Designing a nanobody against LpqH

The target is the mycobacterial lipoprotein LpqH: MKSTTTSTDASATHSDSLTLAGTAFPLHDVQCRDMGGAVIVTAKTQSGEGVTVDAAGGKLETLDFSAGGIAYFWEPTSTGGAPPPTLTRDGDNYTVTGKIKQLHDYTKLSDFTFRATCPR

The starting nanobody, numbered sequentially rather than by an antibody scheme: QVQLQESGGGLVQAGGSLRLSCAVSGSLDSGYVMDWYRQAPGKQRELVASLFPRDLTEYADSVKGRFTITRDNAKNTVYLQMNSLKPEDTAVYYCHAGRLFAALGDSEYDYWGQGTQVTVSS

Folding the sequences together gives this model.
Amino acid sequence: MKSTTTSTDASATHSDSLTLAGTAFPLHDVQCRDMGGAVIVTAKTQSGEGVTVDAAGGKLETLDFSAGGIAYFWEPTSTGGAPPPTLTRDGDNYTVTGKIKQLHDYTKLSDFTFRATCPR
Amino acid sequence: QVQLQESGGGLVQAGGSLRLSCAVSGSLDSGYVMDWYRQAPGKQRELVASLFPRDLTEYADSVKGRFTITRDNAKNTVYLQMNSLKPEDTAVYYCHAGRLFAALGDSEYDYWGQGTQVTVSS
């Protein structure tokens, strides 16, 4: 059979993932909306939970996701003093790393790494 | 606790205009997208317009160029300006606030108004 590994060739983004407190969540359905210099990246975990990264001009504006049944949120005014996550962009590749609080329990911080490649 | 209250619906002739208002009581963080949905009798509810953080917008193809979503942060109110109305725009219009990661529904992440009727006569 010619290449049973075609599941990896149609997506240069097979490394798309959210790692949260040491647990990796593979991501799929990565979509990027370019809105006048702002990019909103959305993706889904295997369970169908959503991940949203909002960035403008290379600066992270919001991070909003649910993984493993727990919702997490970051914005500059809702950190409680944790340092802002680090956004790195290399072409269409977006990486965000840092600490993020739970949406409903801002005393609980988790280490995370988000990686996604915008299609095209 | 967040509540959404629509107003501004009514009867209008085709070609006319209406502005819907959605007053937000309570506080929403910047992870929320504000939306307008509509539901005509016997049809599924459909997304009409979305207002993302920093006033970025998206519209259904059927309303592009005719409808405009905006907000007034001082009044904590979101608007839907509807111009060049057609009979097919007749529906109950709902204001909605939700997070892109959450499934649509009656959850702790979704807020819905009670709806306002828009009727466009020919």

All structures and outcomes here are computed, and none has been tested by experiment.

Is R to S at position 54 harmful or helpful? In the binder's CDR2, R54 forms a salt bridge with the target's D54 and rests against its E61. Very harmful, the prediction says. No reliable binding pose emerges, probably because serine is too short to reach the acidic D54.

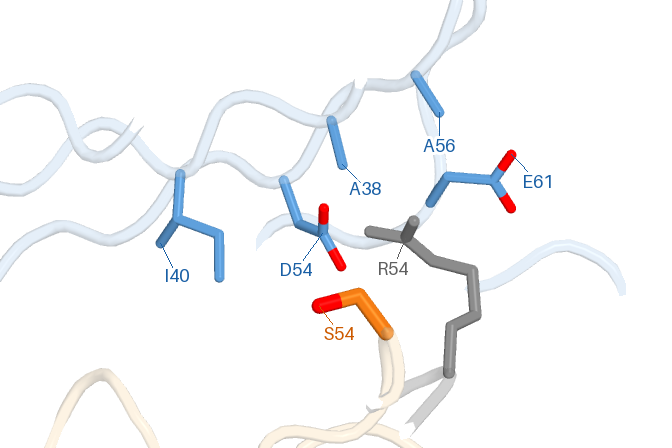
R to S at binder position 54, overlaid on the earlier pose near target D54 and E61, with the old side chain gray, the new one orange and target residues blue. Throughout, dashed lines are the polar contacts of just the one model drawn; the discussion ignores those that don't recur across predictions.

After R to V at position 54 and F to H at position 101, how well does this binder bind? Besides the R54 salt bridge, this alters CDR3, where F101 lies against the target's G50, D64, F65, S66 and A71 and makes a backbone hydrogen bond to G50. Less well than the starting design, by prediction. Again the pose is uncertain. Valine cannot hydrogen bond through its side chain and histidine offers a smaller ring, but either swap could be responsible.

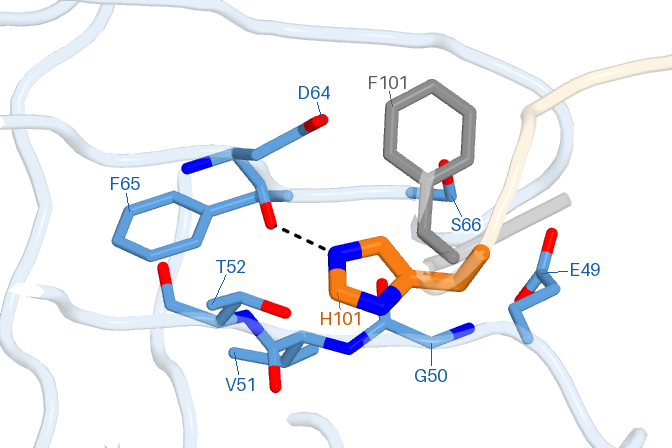
F to H at binder position 101, near target G50, D64, F65 and S66.

What happens to binding when the binder carries F to W at position 52? F52, in CDR2, packs against the target's M35 and I40. Predicted binding improves, making this the best design so far. W52 keeps those partners and reaches the target's R33, while some contacts elsewhere rearrange. The broader ring probably covers this largely nonpolar patch more fully.

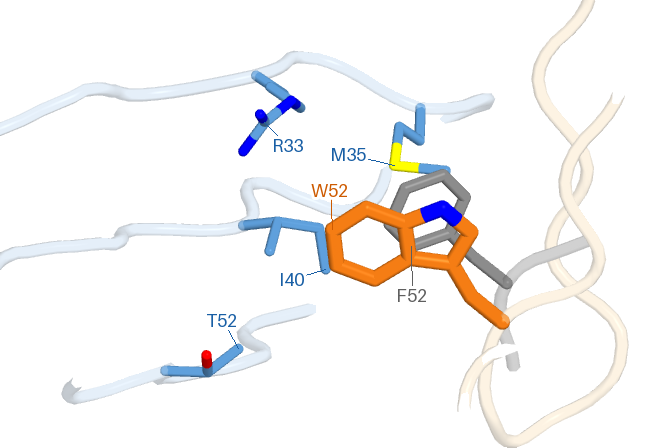
F to W at binder position 52, near target R33, M35 and I40.

Please excuse the basic question, but what does adding L to H at position 100 do to affinity? L100, in CDR3, only grazes the target's T42, G50 and T52. It raises predicted affinity, so H100 is kept alongside W52. The histidine settles against the target's T42 and K44 and hydrogen bonds to its T52. A polar ring seems to suit these polar neighbours better than leucine does.

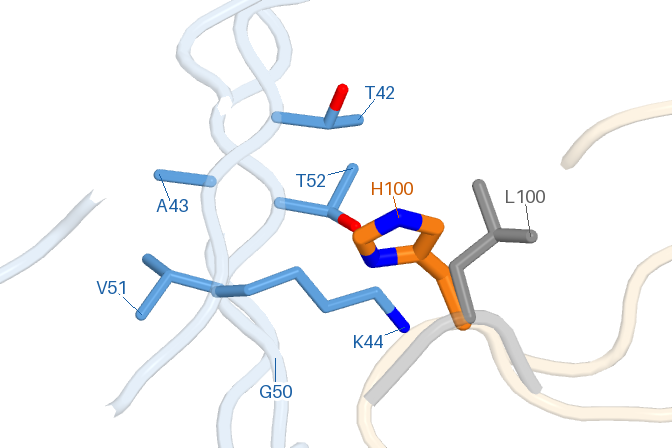
L to H at binder position 100, near target T42, K44 and T52.

Can I order R to H at position 54 with F to W at position 101 without worrying about losing binding? R54 still pairs with the target's D54, and F101 covers the patch around its G50 and D64, now reaching L103 too. Yes, binding is predicted to improve, and both swaps join the best design so far. H54 hydrogen bonds to the target's D54 and packs on A38 and I40. W101 gives up the backbone bond to G50 but hydrogen bonds to D64. In CDR1, the binder's S30 gains a hydrogen bond to the target's T62, although H100 loses its bond to T52. Both new rings combine packing with hydrogen bonding, which may explain the gain, but neither can be credited separately.

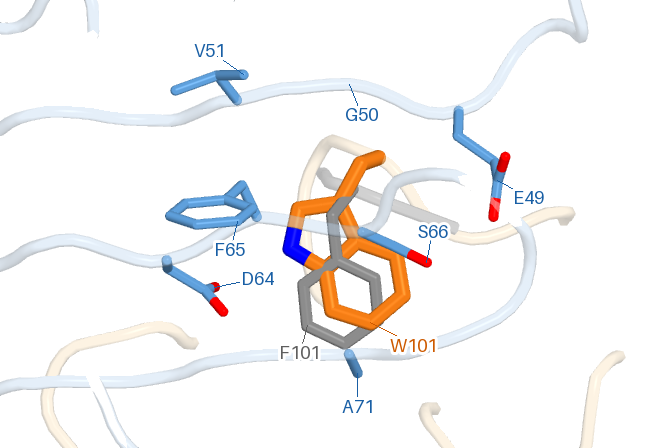
F to W at binder position 101, near target G50, D64, F65, S66 and A71.

Is D to K at position 29, together with H to R at position 54, harmful or helpful? The binder's D29, in CDR1, leans on the target's F73, while H54 touches A38, I40 and D54. Very harmful, in the model. R54 recovers its salt bridge and K29 hydrogen bonds to the target's Y106, but the binder's S30 loses its bond to T62 and a backbone bond to E75. A disturbed CDR1 may be the cost, though this pair alone cannot assign blame.

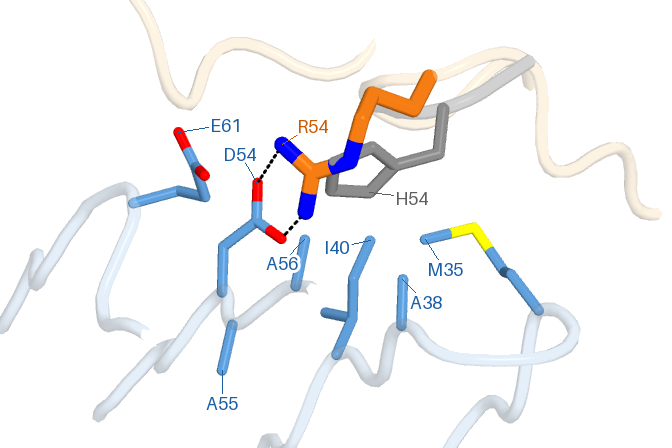
H to R at binder position 54, near target A38, I40, D54 and E61.

After G to K at position 31, how well does this binder bind? G31, in CDR1, brushes the target's T62, D64 and F73. Far less well than the best design so far, by prediction. K31 packs on T62 and F73 and forms a salt bridge with E75, but the binder's D29 loses F73 and S30 loses T62. The loop may need glycine's small size or flexibility more than a new salt bridge.

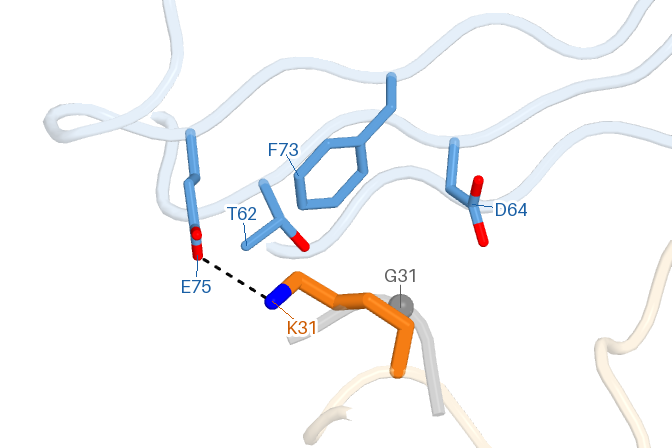
G to K at binder position 31, near target T62, F73 and E75.

What happens to binding when the binder carries W to M at position 101? W101 spans the target's G50, D64, F65, S66 and A71 and hydrogen bonds to D64. Predicted binding deteriorates sharply. M101 touches the same residues and regains the backbone bond to G50, but the bond to D64 goes, as does the hold of the binder's S30 on T62. A flexible chain probably fills this site less well than a flat ring.

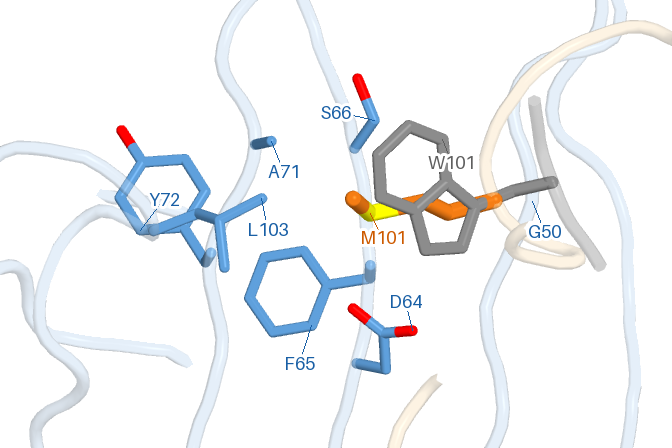
W to M at binder position 101, near target G50, D64, F65, S66 and A71.

What does D to L at position 29 do to affinity? The binder's D29 rests on the target's F73. It greatly reduces predicted affinity. Leucine might seem a natural partner for an aromatic ring, yet no dependable pose is found. Aspartate perhaps contributes something beyond packing, such as shaping CDR1.

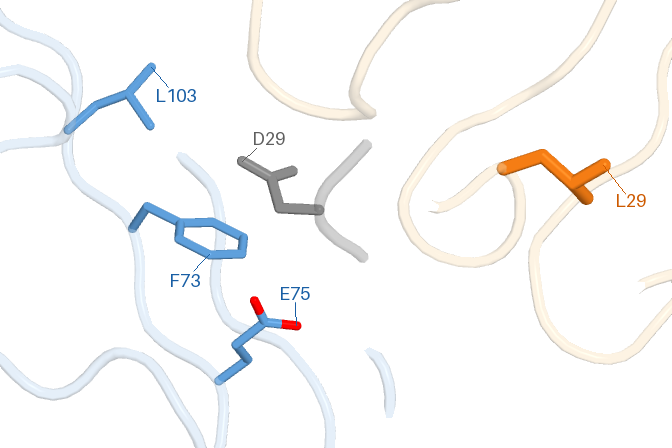
D to L at binder position 29, overlaid on the earlier pose near target F73, E75 and L103.

Can I order R to S at position 99 without worrying about losing binding? R99, in CDR3, makes a salt bridge with the target's D64 and packs against L103. No, a large drop is predicted. The model cannot place this binder with confidence, plausibly because serine has neither the charge nor the reach for those contacts.

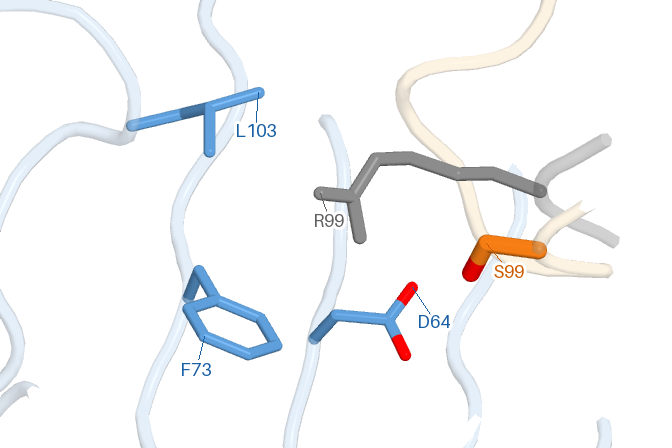
R to S at binder position 99, near target D64, F73 and L103.

Is W to K at position 52 harmful or helpful? In the best design so far, the binder's W52 lies against the target's R33, I40 and T42. Very harmful, according to the prediction. K52 finds no lasting partner, and the binder's S30 loses bonds to T62 and E75. Lysine lacks a broad packing face, and its charge may be unwelcome beside R33.

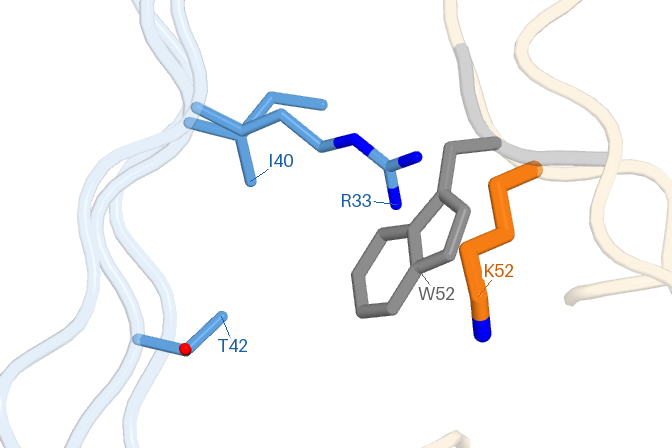
W to K at binder position 52, near target R33, I40 and T42.

After R to K at position 99, how well does this binder bind? R99 pairs with the target's D64 and touches L103. Much less well, the model suggests. K99 keeps the salt bridge but misses L103, the binder's D29 ends up near the like-charged D64, and S30 slips off T62. Positive charge alone seems insufficient, so arginine's length and flat tip probably matter.

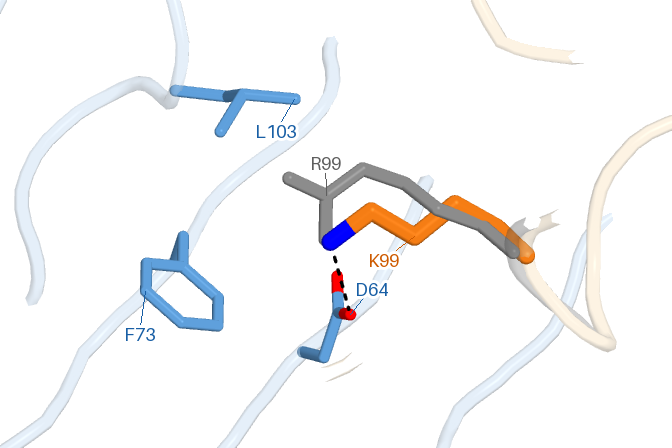
R to K at binder position 99, near target D64, F73 and L103.

What happens to binding when the binder carries W to H at position 101? W101 covers the target from G50 across to A71 and hydrogen bonds to D64. Predicted binding deteriorates, though less than with methionine. H101 hydrogen bonds to D64, S66 and the G50 backbone but no longer reaches A71, and the binder's R99 and H100 lose some packing. Extra hydrogen bonds apparently cannot make up for a smaller ring.

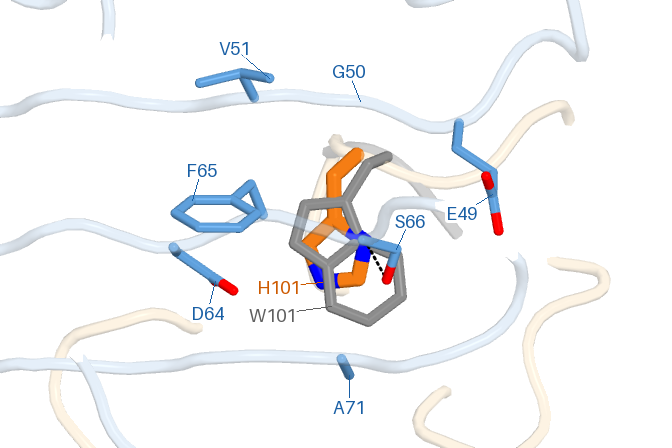
W to H at binder position 101, near target G50, D64, S66 and A71.

Forgive a basic question, but what do D to K at position 29 and L to E at position 56 do to affinity? The binder's D29 touches the target's F73, and L56, in CDR2, touches R33 and M35. Together they greatly reduce predicted affinity. K29 only skims the target's L103, E56 keeps M35 without forming a salt bridge to R33, and the binder's S30 loses bonds to T62 and E75. Either new charge could be poorly placed.

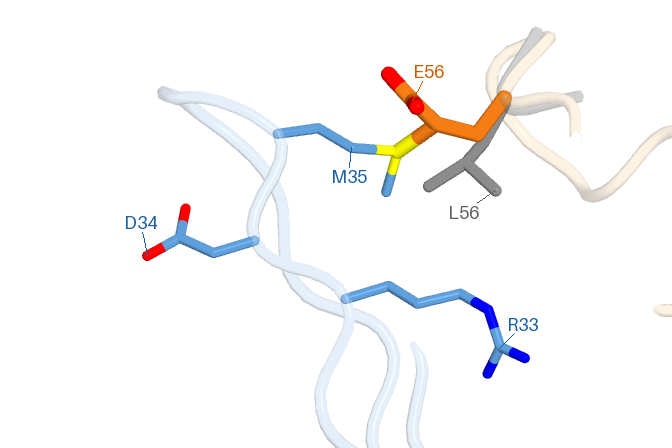
L to E at binder position 56, near target R33, D34 and M35.

Can I order D to K at position 29 by itself without worrying about losing binding? This replaces only the aspartate that rests on the target's F73. No, binding is expected to fall steeply. K29 makes no stable contact, and the binder's S30 again loses bonds to T62 and E75. This swap could therefore account for both paired losses that include it, which leaves its partner swaps unjudged.

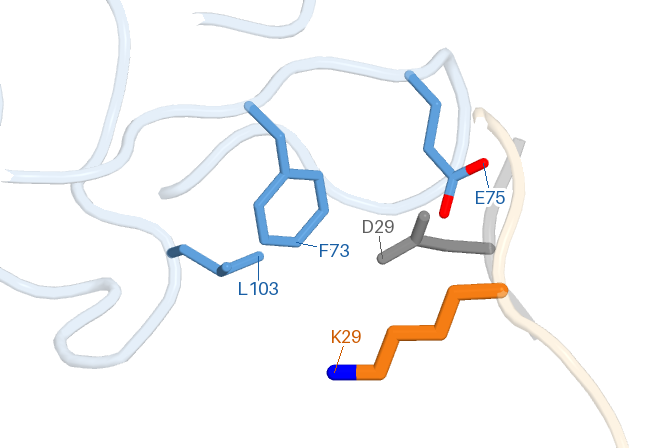
D to K at binder position 29, near target F73, E75 and L103.

Is G to V at position 31 harmful or helpful? The binder's G31 makes only light contact with the target's T62, D64 and F73. Very harmful, as modelled. The binder shifts position, with V31 holding no steady contact and its Y32 meeting the target's T52 and D54, while D29 and S30 lose F73 and T62. As with lysine, a side chain here seems to unseat CDR1.

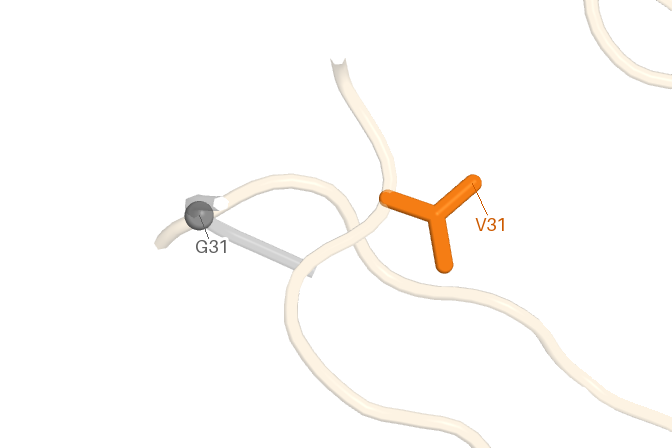
G to V at binder position 31, with the old binder overlaid on the new pose and no target residue close enough to draw.

After D to S at position 29, how well does this binder bind? The binder's D29 sits against the target's F73. Far less well, by prediction. S29 hardly reaches F73 or E75, and neighbouring S30 loses bonds to T62 and E75. Positive, nonpolar and small polar replacements all fare badly, suggesting that aspartate supports the loop's placement, although its own contact does not explain how.

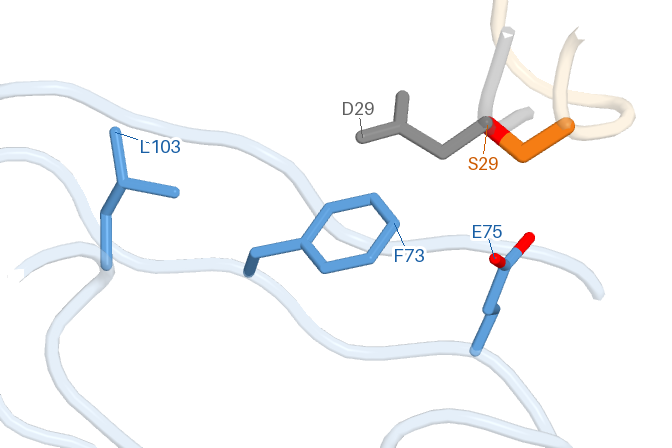
D to S at binder position 29, near target F73, E75 and L103.

What happens to binding when the binder carries L to Y at position 56? L56 packs against the target's R33 and M35. Predicted binding improves, and the swap is kept. Y56 touches the same residues, and the binder's H54 now reaches M35 as well. An aromatic face probably fits against arginine and methionine more snugly than leucine does.

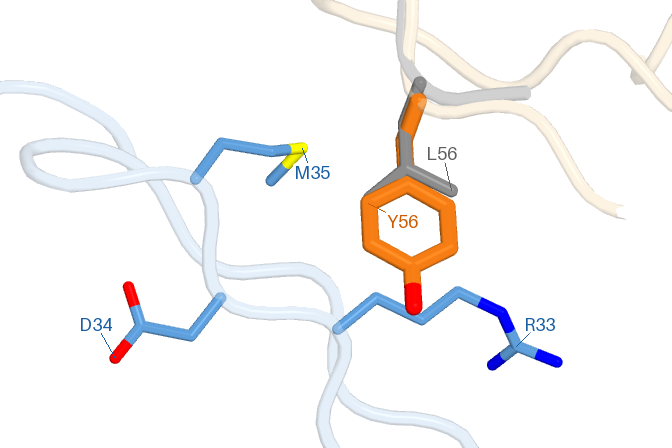
L to Y at binder position 56, near target R33, D34 and M35.

The best design overall carries W52, H54, Y56, H100 and W101. It has a confidently modelled interface and is predicted to bind far better than the starting nanobody.

Its sequence is: QVQLQESGGGLVQAGGSLRLSCAVSGSLDSGYVMDWYRQAPGKQRELVASLWPHDYTEYADSVKGRFTITRDNAKNTVYLQMNSLKPEDTAVYYCHAGRHWAALGDSEYDYWGQGTQVTVSS

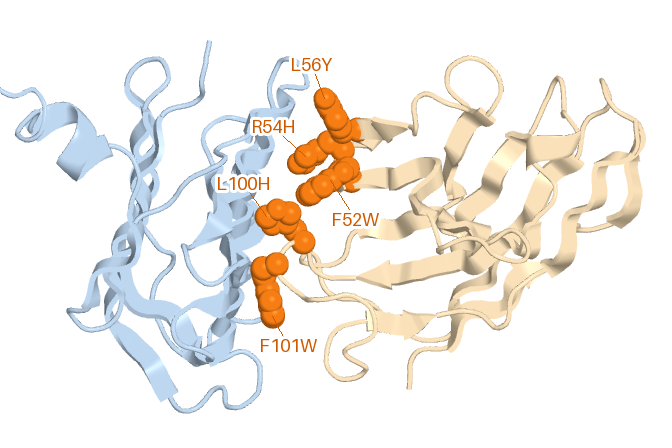
The final complex, with the target pale blue, the binder pale orange and the side chains that differ from the start as orange spheres.

The predictions favor aromatic rings in CDR2: W52 and Y56 cover the target's R33, M35 and I40, while H54, tested only alongside W101, packs nearby and hydrogen bonds to the target's D54. In CDR3 they favor arginine at 99 for the target's D64 and L103, a polar ring at 100 beside T42, and a large ring at 101 across G50, D64, F65, S66 and A71. The binder's E58, E108 and Y109, never varied, add contacts with R33, H104 and L103 respectively.

In CDR1, the predictions favor keeping D29 and G31, which flank S30 and its bonds to the target's T62 and E75. They disfavor serine at 54, lysine at 52, serine or lysine at 99, and methionine or histidine at 101. They also warn against accepting a new salt bridge or hydrogen bond at the expense of broad packing or the seating of CDR1.